# Reading the interface between a minibinder and an rRNA methyltransferase

The surface this binder covers is mostly helical, with lysines and arginines set among acidic and nonpolar side chains. It belongs to ribosomal RNA small subunit methyltransferase E from Campylobacterales. The binder, a 65-residue miniprotein, meets it with helices 1 and 3.

Target sequence: MKFLLHDGVGADELSVSGDDYKYLIKVRRHKAGDLIAFRSRERLSEEYRYRLERTDGRCAYFSLQSHHHAPSESNHRLHIGWCLVDPKTIEKTLPMLTELGVSKITFIHCRRSQQNFRLDFERYKRIMESSIMQCGRTSLIELSESPNMSTFLKEHNDAVVLDFGGEVLGSDESIETVVIGCEGGFDESERKVFSNHRIRLFPSPMILRSETAAVAIASRLL

Starting binder: LPKRLSEEELAEVGEILAPYVGPEIAREALRYHRENHRAAKLSPEELEEQVDFVFEKAGDILEAR

Modelled complex:
């Protein structure tokens, strides 16, 4: 773990109870004198180092020792327009996209997305918070929705579409926004709205699942 | 065998643990609990004890790596 997120971070004295207490004391088995890195959700770029002073079976009590500016971010931005996939696939993939440094995901309600799929942004936020505590990234992926492909592409003139009909993706090609299909791919009505956008084939002889394509393109572009 | 958490309670503890130790260690701690405890109704005090047991088992798994 790189740091623990906690809302009271910044105070000279910090008390930690509940699940954070159980983690620090029962899982990590920290002892008095140990130095622990904390960050607040409001000031993720600031690392605060606290000393564990004592515990009382329900709370751990800390004193602030130091803090400094310590951001850890990708040097490149990537916005993924991701056609809505199974929420279980989203939850499984978000940690990897967080580690890779993806800036933003817009979930697009595509024609071949299953209509019963629902987004739970509060749950996704918790998953990403877990990921940054482990990997040390100092930001979350920005999450949003678009009602359909046409609306998304109108708002993102520079978007590049990953699709089988495209030219092979160049090794040094500059892309800030990429569109990725869901499990069922794009339908014909959606392909008709790609006309003013670059269309690229991911350079693989195998067919990638949607989440595999998301991770692979993020790795190439970030 | 000591009394075990319900499947619903295990799922909740797993979701609490996963942010701290990752989903794999959380699942292993829950699996160990299932395999080493018997189904029974828990008092609130017994529930807290079994939650703590799962947390401590996650600590054992983490230390072993």
């Amino acid at each position: 773990m790189k740091f623990l997120l906690h809302d009271g971070v910044g105070a000279d004295e910090l008390s930690v109870s509940g699940d954070d207490y159980k983690y620090l004391i029962k899982v990590r088995r920290h002892k008095a004198g140990d130095l622990i890195a904390f960050r607040s959700r409001e000031r993720l770029s600031e690392e605060y180092r606290y000393r564990l002073e004592r515990t009382d079976g329900r709370c751990a009590y800390f004193s602030l020792q130091s803090h400094h500016h310590a951001p850890s971010e990708s040097n490149h931005r990537l916005h993924i327009g991701w056609c809505l996939v199974d929420p279980k696939t989203i939850e499984k993939t978000l940690p990897m996209l967080t580690e890779l440094g993806v800036s933003k995901i817009t979930f697009i309600h595509c024609r071949r997305s299953q209509q019963n799929f629902r987004l739970d942004f509060e749950r996704y936020k918790r998953i990403m918070e877990s990921s940054i505590m482990q990997c040390g990234r100092t930001s979350l992926i920005e999450l949003s929705e678009s009602p359909n492909m046409s609306t998304f592409l109108k708002e993102h003139n520079d978007a590049v579409v990953l699709d089988f009909g495209g030219e092979v993706l160049g090794s040094d090609e500059s892309i800030e926004t990429v569109v990725i299909g869901c499990e069922g791919g794009f339908d014909e009505s959606e392909r008709k709205v790609f006309s003013n956008h670059r269309i690229r084939l991911f350079p693989s002889p195998m067919i990638l699942r949607s989440e595999t394509a998301a991770v692979a393109i993020a790795s190439r572009l970030l | 065998l000591p009394k075990r958490l319900s499947e619903e309670e295990l799922a909740e503890v797993g979701e609490i643990l996963a942010p701290y130790v990752g989903p794999e260690i959380a699942r292993e701690a829950l699996r160990y609990h299932r395999e080493n405890h018997r189904a029974a109704k828990l008092s609130p005090e017994e529930l807290e004890e079994q939650v703590d047991f799962v947390f401590e088992k996650a600590g054992d798994i983490l230390e072993a790596r």

All structures and binding outcomes here are predictions, with no affinity measurements behind them. Each candidate is made from, and compared with, the current lead, which at first is the starting binder. Mutations are always in the binder.

## 1. D52T/A58I

In helix 3, Asp52 forms salt bridges with target Lys22 and Lys26, while Ala58 grazes target Val27. What happens when they become threonine and isoleucine?

Prediction: Computed binding goes down sharply, and no reliable bound arrangement emerges. Lost charge pairing or crowding by isoleucine could be responsible, but their effects cannot be separated.

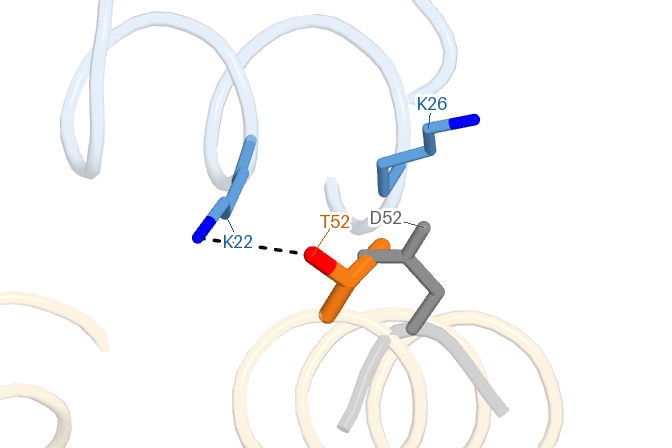
D52T near target Lys22 and Lys26, with the old side chain in gray, the new one in orange and target residues in blue. These views use one predicted model apiece and draw its polar contacts as dashes; a bond that most other predictions lack is treated as absent in the text.

## 2. G59Y

Gly59, in helix 3, lies just within reach of target Val27 and Arg29. How does tyrosine fare here?

Prediction: It is strongly disfavored by the calculation, which cannot place the binder with confidence. The helix probably runs too close to the target to admit a ring.

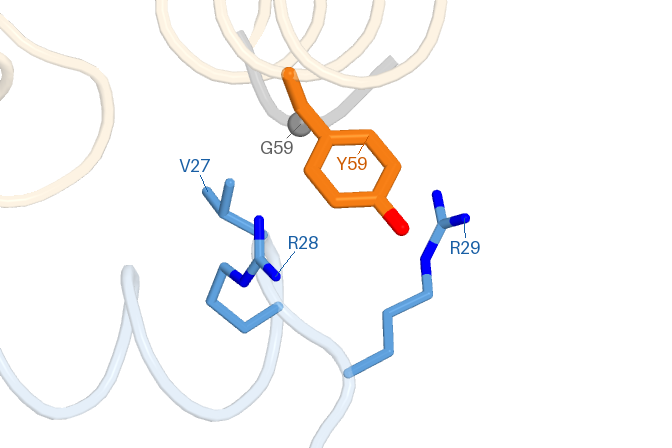
G59Y with target Val27, Arg28 and Arg29.

## 3. E15R

Glu15, in helix 1, makes a salt bridge with target Arg123. What does reversing its charge do?

Prediction: Computed binding is about the same. Arg15 has no lasting target contact, which suggests that the bridge contributes little.

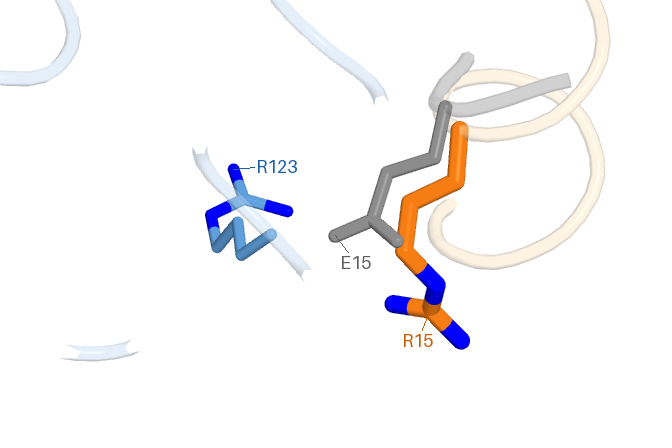
E15R beside target Arg123.

## 4. E63K

Glu63, near the end of helix 3, pairs with target Arg29. What is the effect of lysine?

Prediction: The mutation is computed to be roughly neutral. Lys63 finds no steady partner, and binder Asp52 stops resting against target Lys26. Binder Asp60 also pairs with target Arg29, perhaps making Glu63 dispensable.

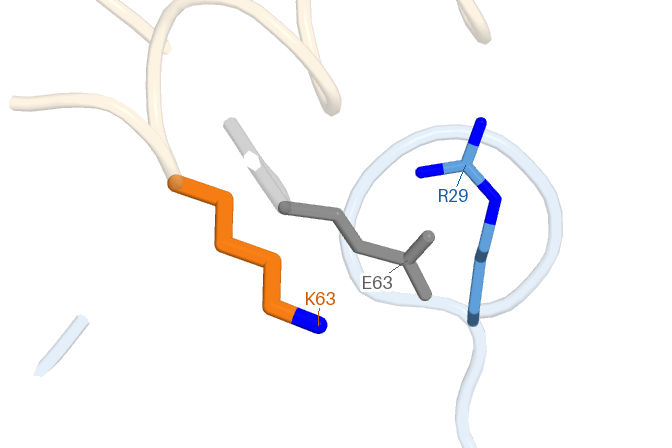
E63K beside target Arg29.

## 5. F55D

Phe55, in helix 3, lies against target Lys22 and Val27. How does aspartate compare?

Prediction: It is predicted to destabilize the complex severely, leaving the binder's position uncertain. Despite the positive charge nearby, this spot seems to need nonpolar bulk.

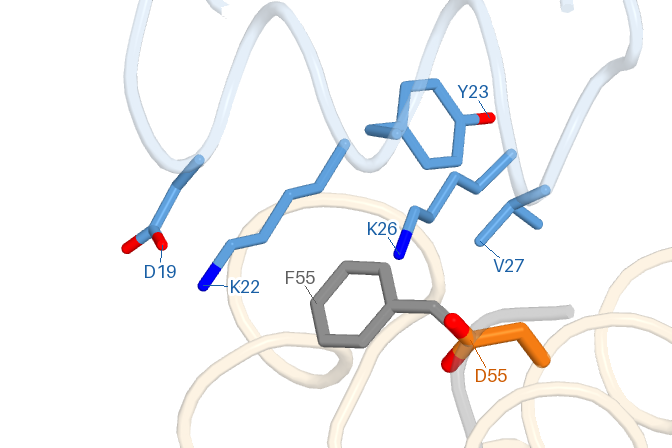
F55D among target Asp19, Lys22, Tyr23, Lys26 and Val27.

## 6. I16V

Ile16, in helix 1, rests against target Asp19. What follows from shortening it to valine?

Prediction: The calculation shows little difference. Val16 still reaches target Asp19, so the missing carbon appears unimportant.

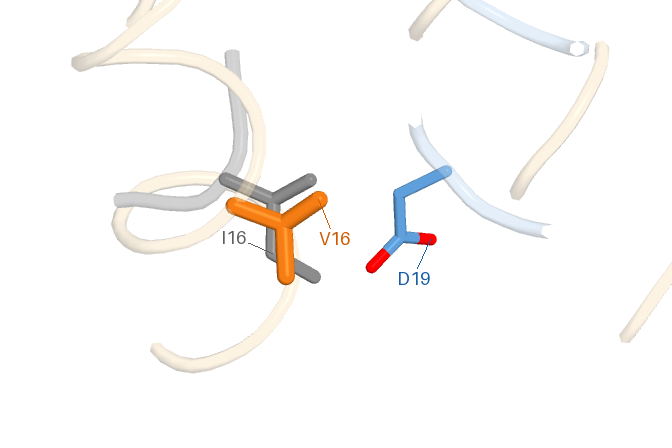
I16V next to target Asp19.

## 7. F55W

The ring of Phe55 contacts target Lys22 and Val27. What happens with tryptophan in its place?

Prediction: Computed binding goes up, and this candidate becomes the current lead. Trp55 keeps those contacts and adds target Asp19, Tyr23 and Lys26, although binder Pro19 no longer nestles against target Ser130. The broader ring probably covers more of the target helix, including the hydrocarbon stems of its lysines.

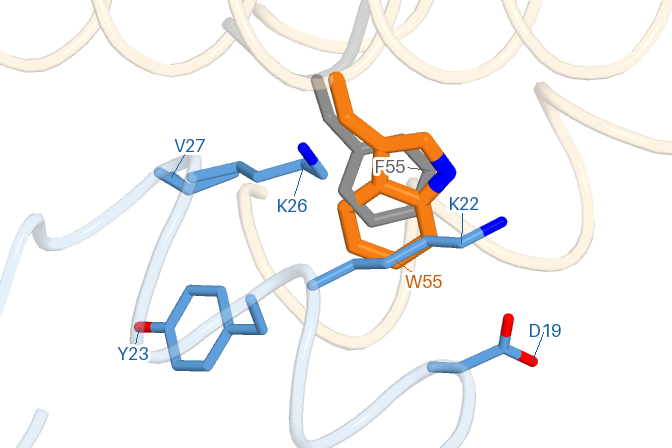
F55W among target Asp19, Lys22, Tyr23, Lys26 and Val27.

## 8. I16A/L30V

Ile16 leans on target Asp19, while Leu30, in helix 2, has no lasting target contact. What does shrinking both do?

Prediction: The pair is computed to be favorable and joins Trp55 in the current lead. Ala16 only brushes target Asp19, and Val30 stays off the interface. The contacts do not explain the gain, and neither mutation can be credited alone.

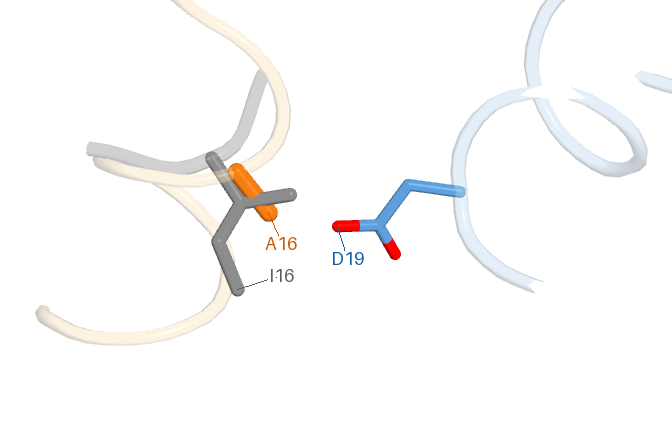
I16A next to target Asp19.

## 9. Y20F/W55Y

Tyr20, in helix 1, sits against target Leu4, Asp19, Asp20 and Tyr23, hydrogen bonding to the side chain and backbone of Asp20. Trp55 covers target Asp19, Lys22, Tyr23, Lys26 and Val27. How do phenylalanine at 20 and tyrosine at 55 fare?

Prediction: Together they are strongly disfavored by the calculation. Phe20 gains a backbone hydrogen bond to target Gln134 but loses the bonds to target Asp20 and the contact with Asp19. Tyr55 hydrogen bonds to target Asp19 but misses Lys26. The missing hydroxyl at 20, the smaller ring at 55, or both may be to blame.

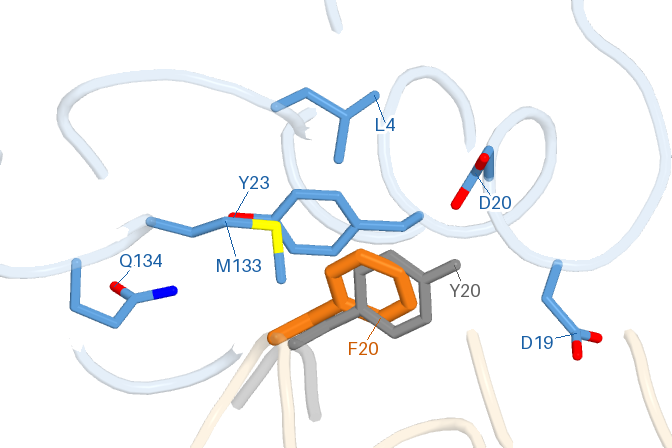
Y20F with target Leu4, Asp19, Asp20, Tyr23, Met133 and Gln134.

## 10. W55V

Trp55 spans the target helix from Asp19 to Val27. What is expected of valine, which is also nonpolar?

Prediction: Computed binding goes down steeply. Val55 merely skims target Lys22, Lys26 and Val27, and binder Glu56 no longer lies against Lys26. Valine is likely too small to cover the patch.

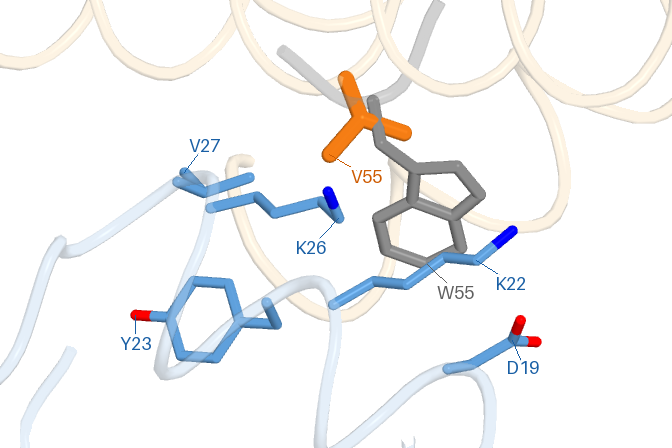
W55V among target Asp19, Lys22, Tyr23, Lys26 and Val27.

## 11. W55F

Trp55 touches target Asp19, Lys22, Tyr23, Lys26 and Val27. With binder Ala16 and Val30 now present, what does returning to phenylalanine do?

Prediction: The reversal is computed to be unfavorable. Phe55 reaches only target Lys22 and Val27, and binder Asp52 loses its salt bridge to target Lys26. Reduced coverage is the likely cause.

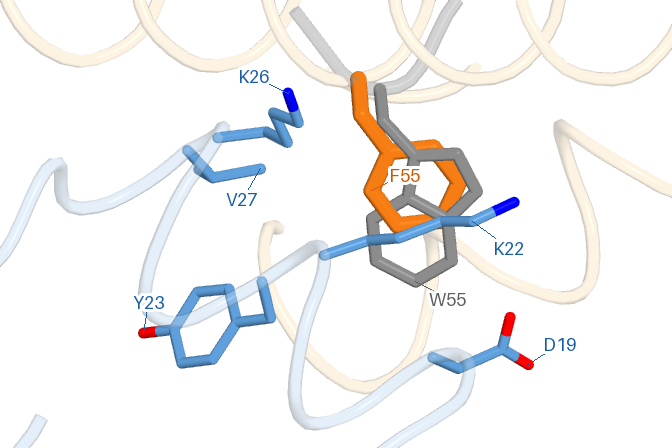
W55F among target Asp19, Lys22, Tyr23, Lys26 and Val27.

## 12. R34K/W55F

Arg34, in helix 2, makes no steady target contact, while Trp55 covers the patch around target Tyr23. What if they become lysine and phenylalanine?

Prediction: The pair is predicted to destabilize the complex. Lys34 does not engage the target, and Phe55 again holds only target Lys22 and Val27. The resemblance to W55F alone suggests that R34K matters little.

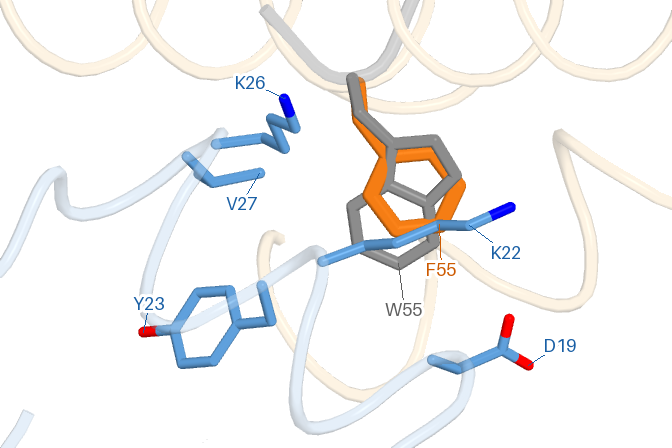
W55F, from the paired mutation, with target Asp19, Lys22, Tyr23, Lys26 and Val27.

## 13. W55E

The neighbors of Trp55 include target Lys22 and Lys26. How does glutamate fare beside them?

Prediction: It is computed to be highly unfavorable, with no dependable model of the complex. As with aspartate, a negative charge apparently cannot replace a broad ring.

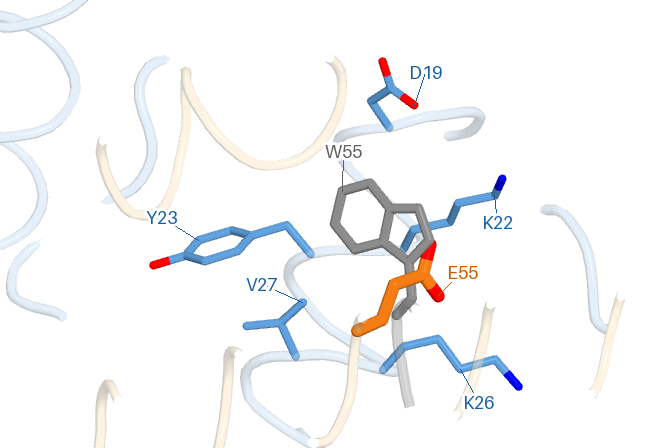
W55E among target Asp19, Lys22, Tyr23, Lys26 and Val27.

## 14. W55F/E56D

Trp55 covers the patch around target Tyr23. Its neighbor Glu56 lies along target Lys26, forms a salt bridge with it, and hydrogen bonds through its backbone to target Arg29. What happens when both get smaller?

Prediction: Computed binding goes down by a large margin. Phe55 touches target Lys22, Tyr23 and Val27. Asp56 keeps the backbone bond but pairs with target Arg29 in place of Lys26, which also loses its bridge to binder Asp52. Binder Glu48 and Val51 gain contacts with target Lys22. The drop exceeds that of W55F alone, so E56D probably adds a cost by letting go of Lys26.

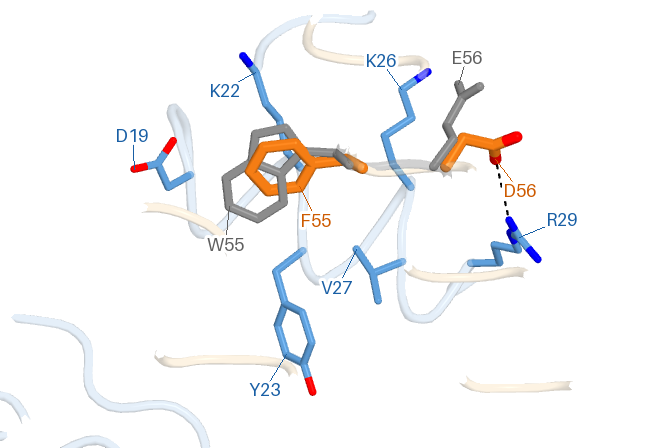
W55F/E56D with target Asp19, Lys22, Tyr23, Lys26, Val27 and Arg29.

## 15. P19Y

Pro19, in helix 1, makes a backbone hydrogen bond to target Ser130. What is the effect of tyrosine?

Prediction: It is predicted to stabilize the complex and is carried into the current lead. Tyr19 keeps the backbone bond, lies against target Arg126, Glu129 and Met133, and hydrogen bonds to target Arg41 and Glu129. A ring with a polar tip seems well suited to this mixed surface, which proline leaves unused.

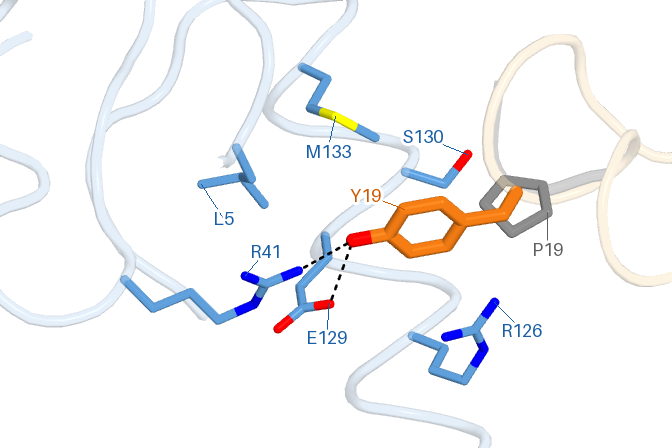
P19Y with target Leu5, Arg41, Arg126, Glu129, Ser130 and Met133.

## 16. E63S

Glu63 forms a salt bridge with target Arg29. How does a small, uncharged serine compare?

Prediction: Computed binding hardly moves, so the current lead stands. Ser63 makes only glancing contact with target Arg29. As with E63K, the bridge looks expendable.

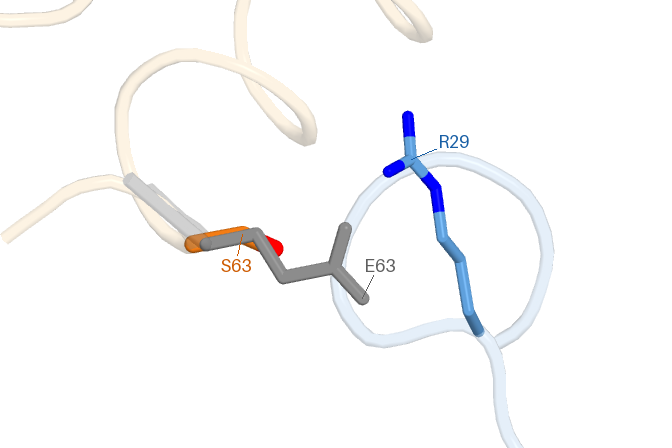
E63S beside target Arg29.

## 17. L62Q

Leu62, in helix 3, rests against target Arg28. What does a polar glutamine do here?

Prediction: It is neither favored nor disfavored to any clear degree by the calculation, and Leu62 stays. Gln62 just grazes target Val27 and Arg28, suggesting that close contact here adds little.

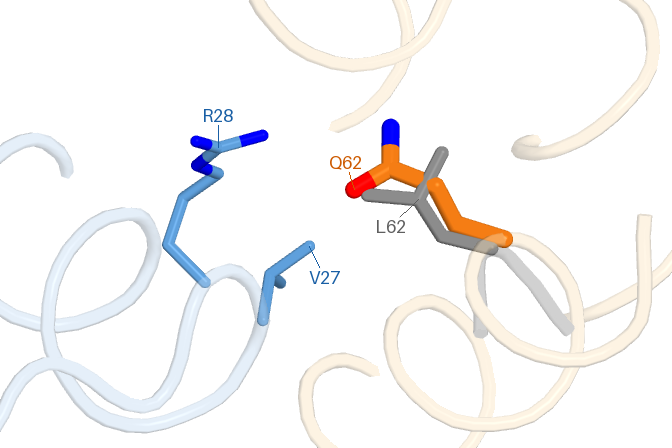
L62Q near target Val27 and Arg28.

## The resulting design

The best design overall carries I16A/P19Y/L30V/F55W. Its computed binding is far better than that of the starting binder, and its interface is modelled with confidence.

Final binder: LPKRLSEEELAEVGEALAYYVGPEIAREAVRYHRENHRAAKLSPEELEEQVDFVWEKAGDILEAR

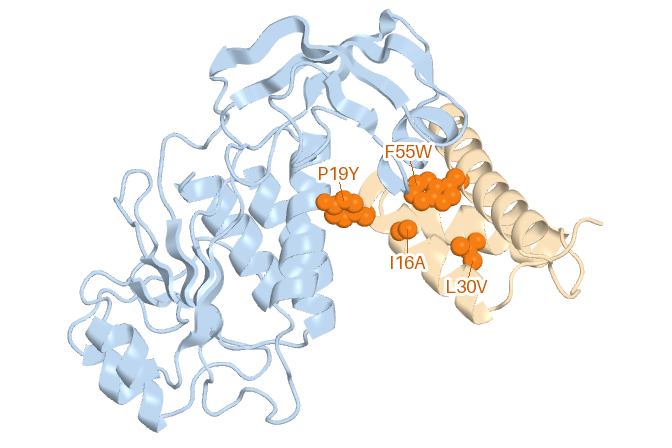
The whole final complex, with the target in pale blue, the binder in pale orange and side chains that differ from the start as orange spheres.

## What this target wants from a binder

The predictions favor aromatic side chains at binder positions 55, 19 and 20. Tryptophan is the best residue tried at 55, where it covers the target helix from Asp19 to Val27. Tyrosine at 19 reaches the surface around target Arg41, Glu129 and Met133. Tyrosine at 20 hydrogen bonds to target Asp20, although its contribution is never tested alone. The smaller Ala16 and Val30 are favored as a pair, for reasons the contacts do not show.

Among the charges, the predictions appear to favor keeping binder Asp52 paired with target Lys22 and Lys26, and binder Glu56 with Lys26, though this evidence comes from combined mutations. Binder positions 15, 62 and 63 tolerate the substitutions tried. The calculation argues most clearly against a small or acidic side chain at 55 and a bulky ring in place of Gly59.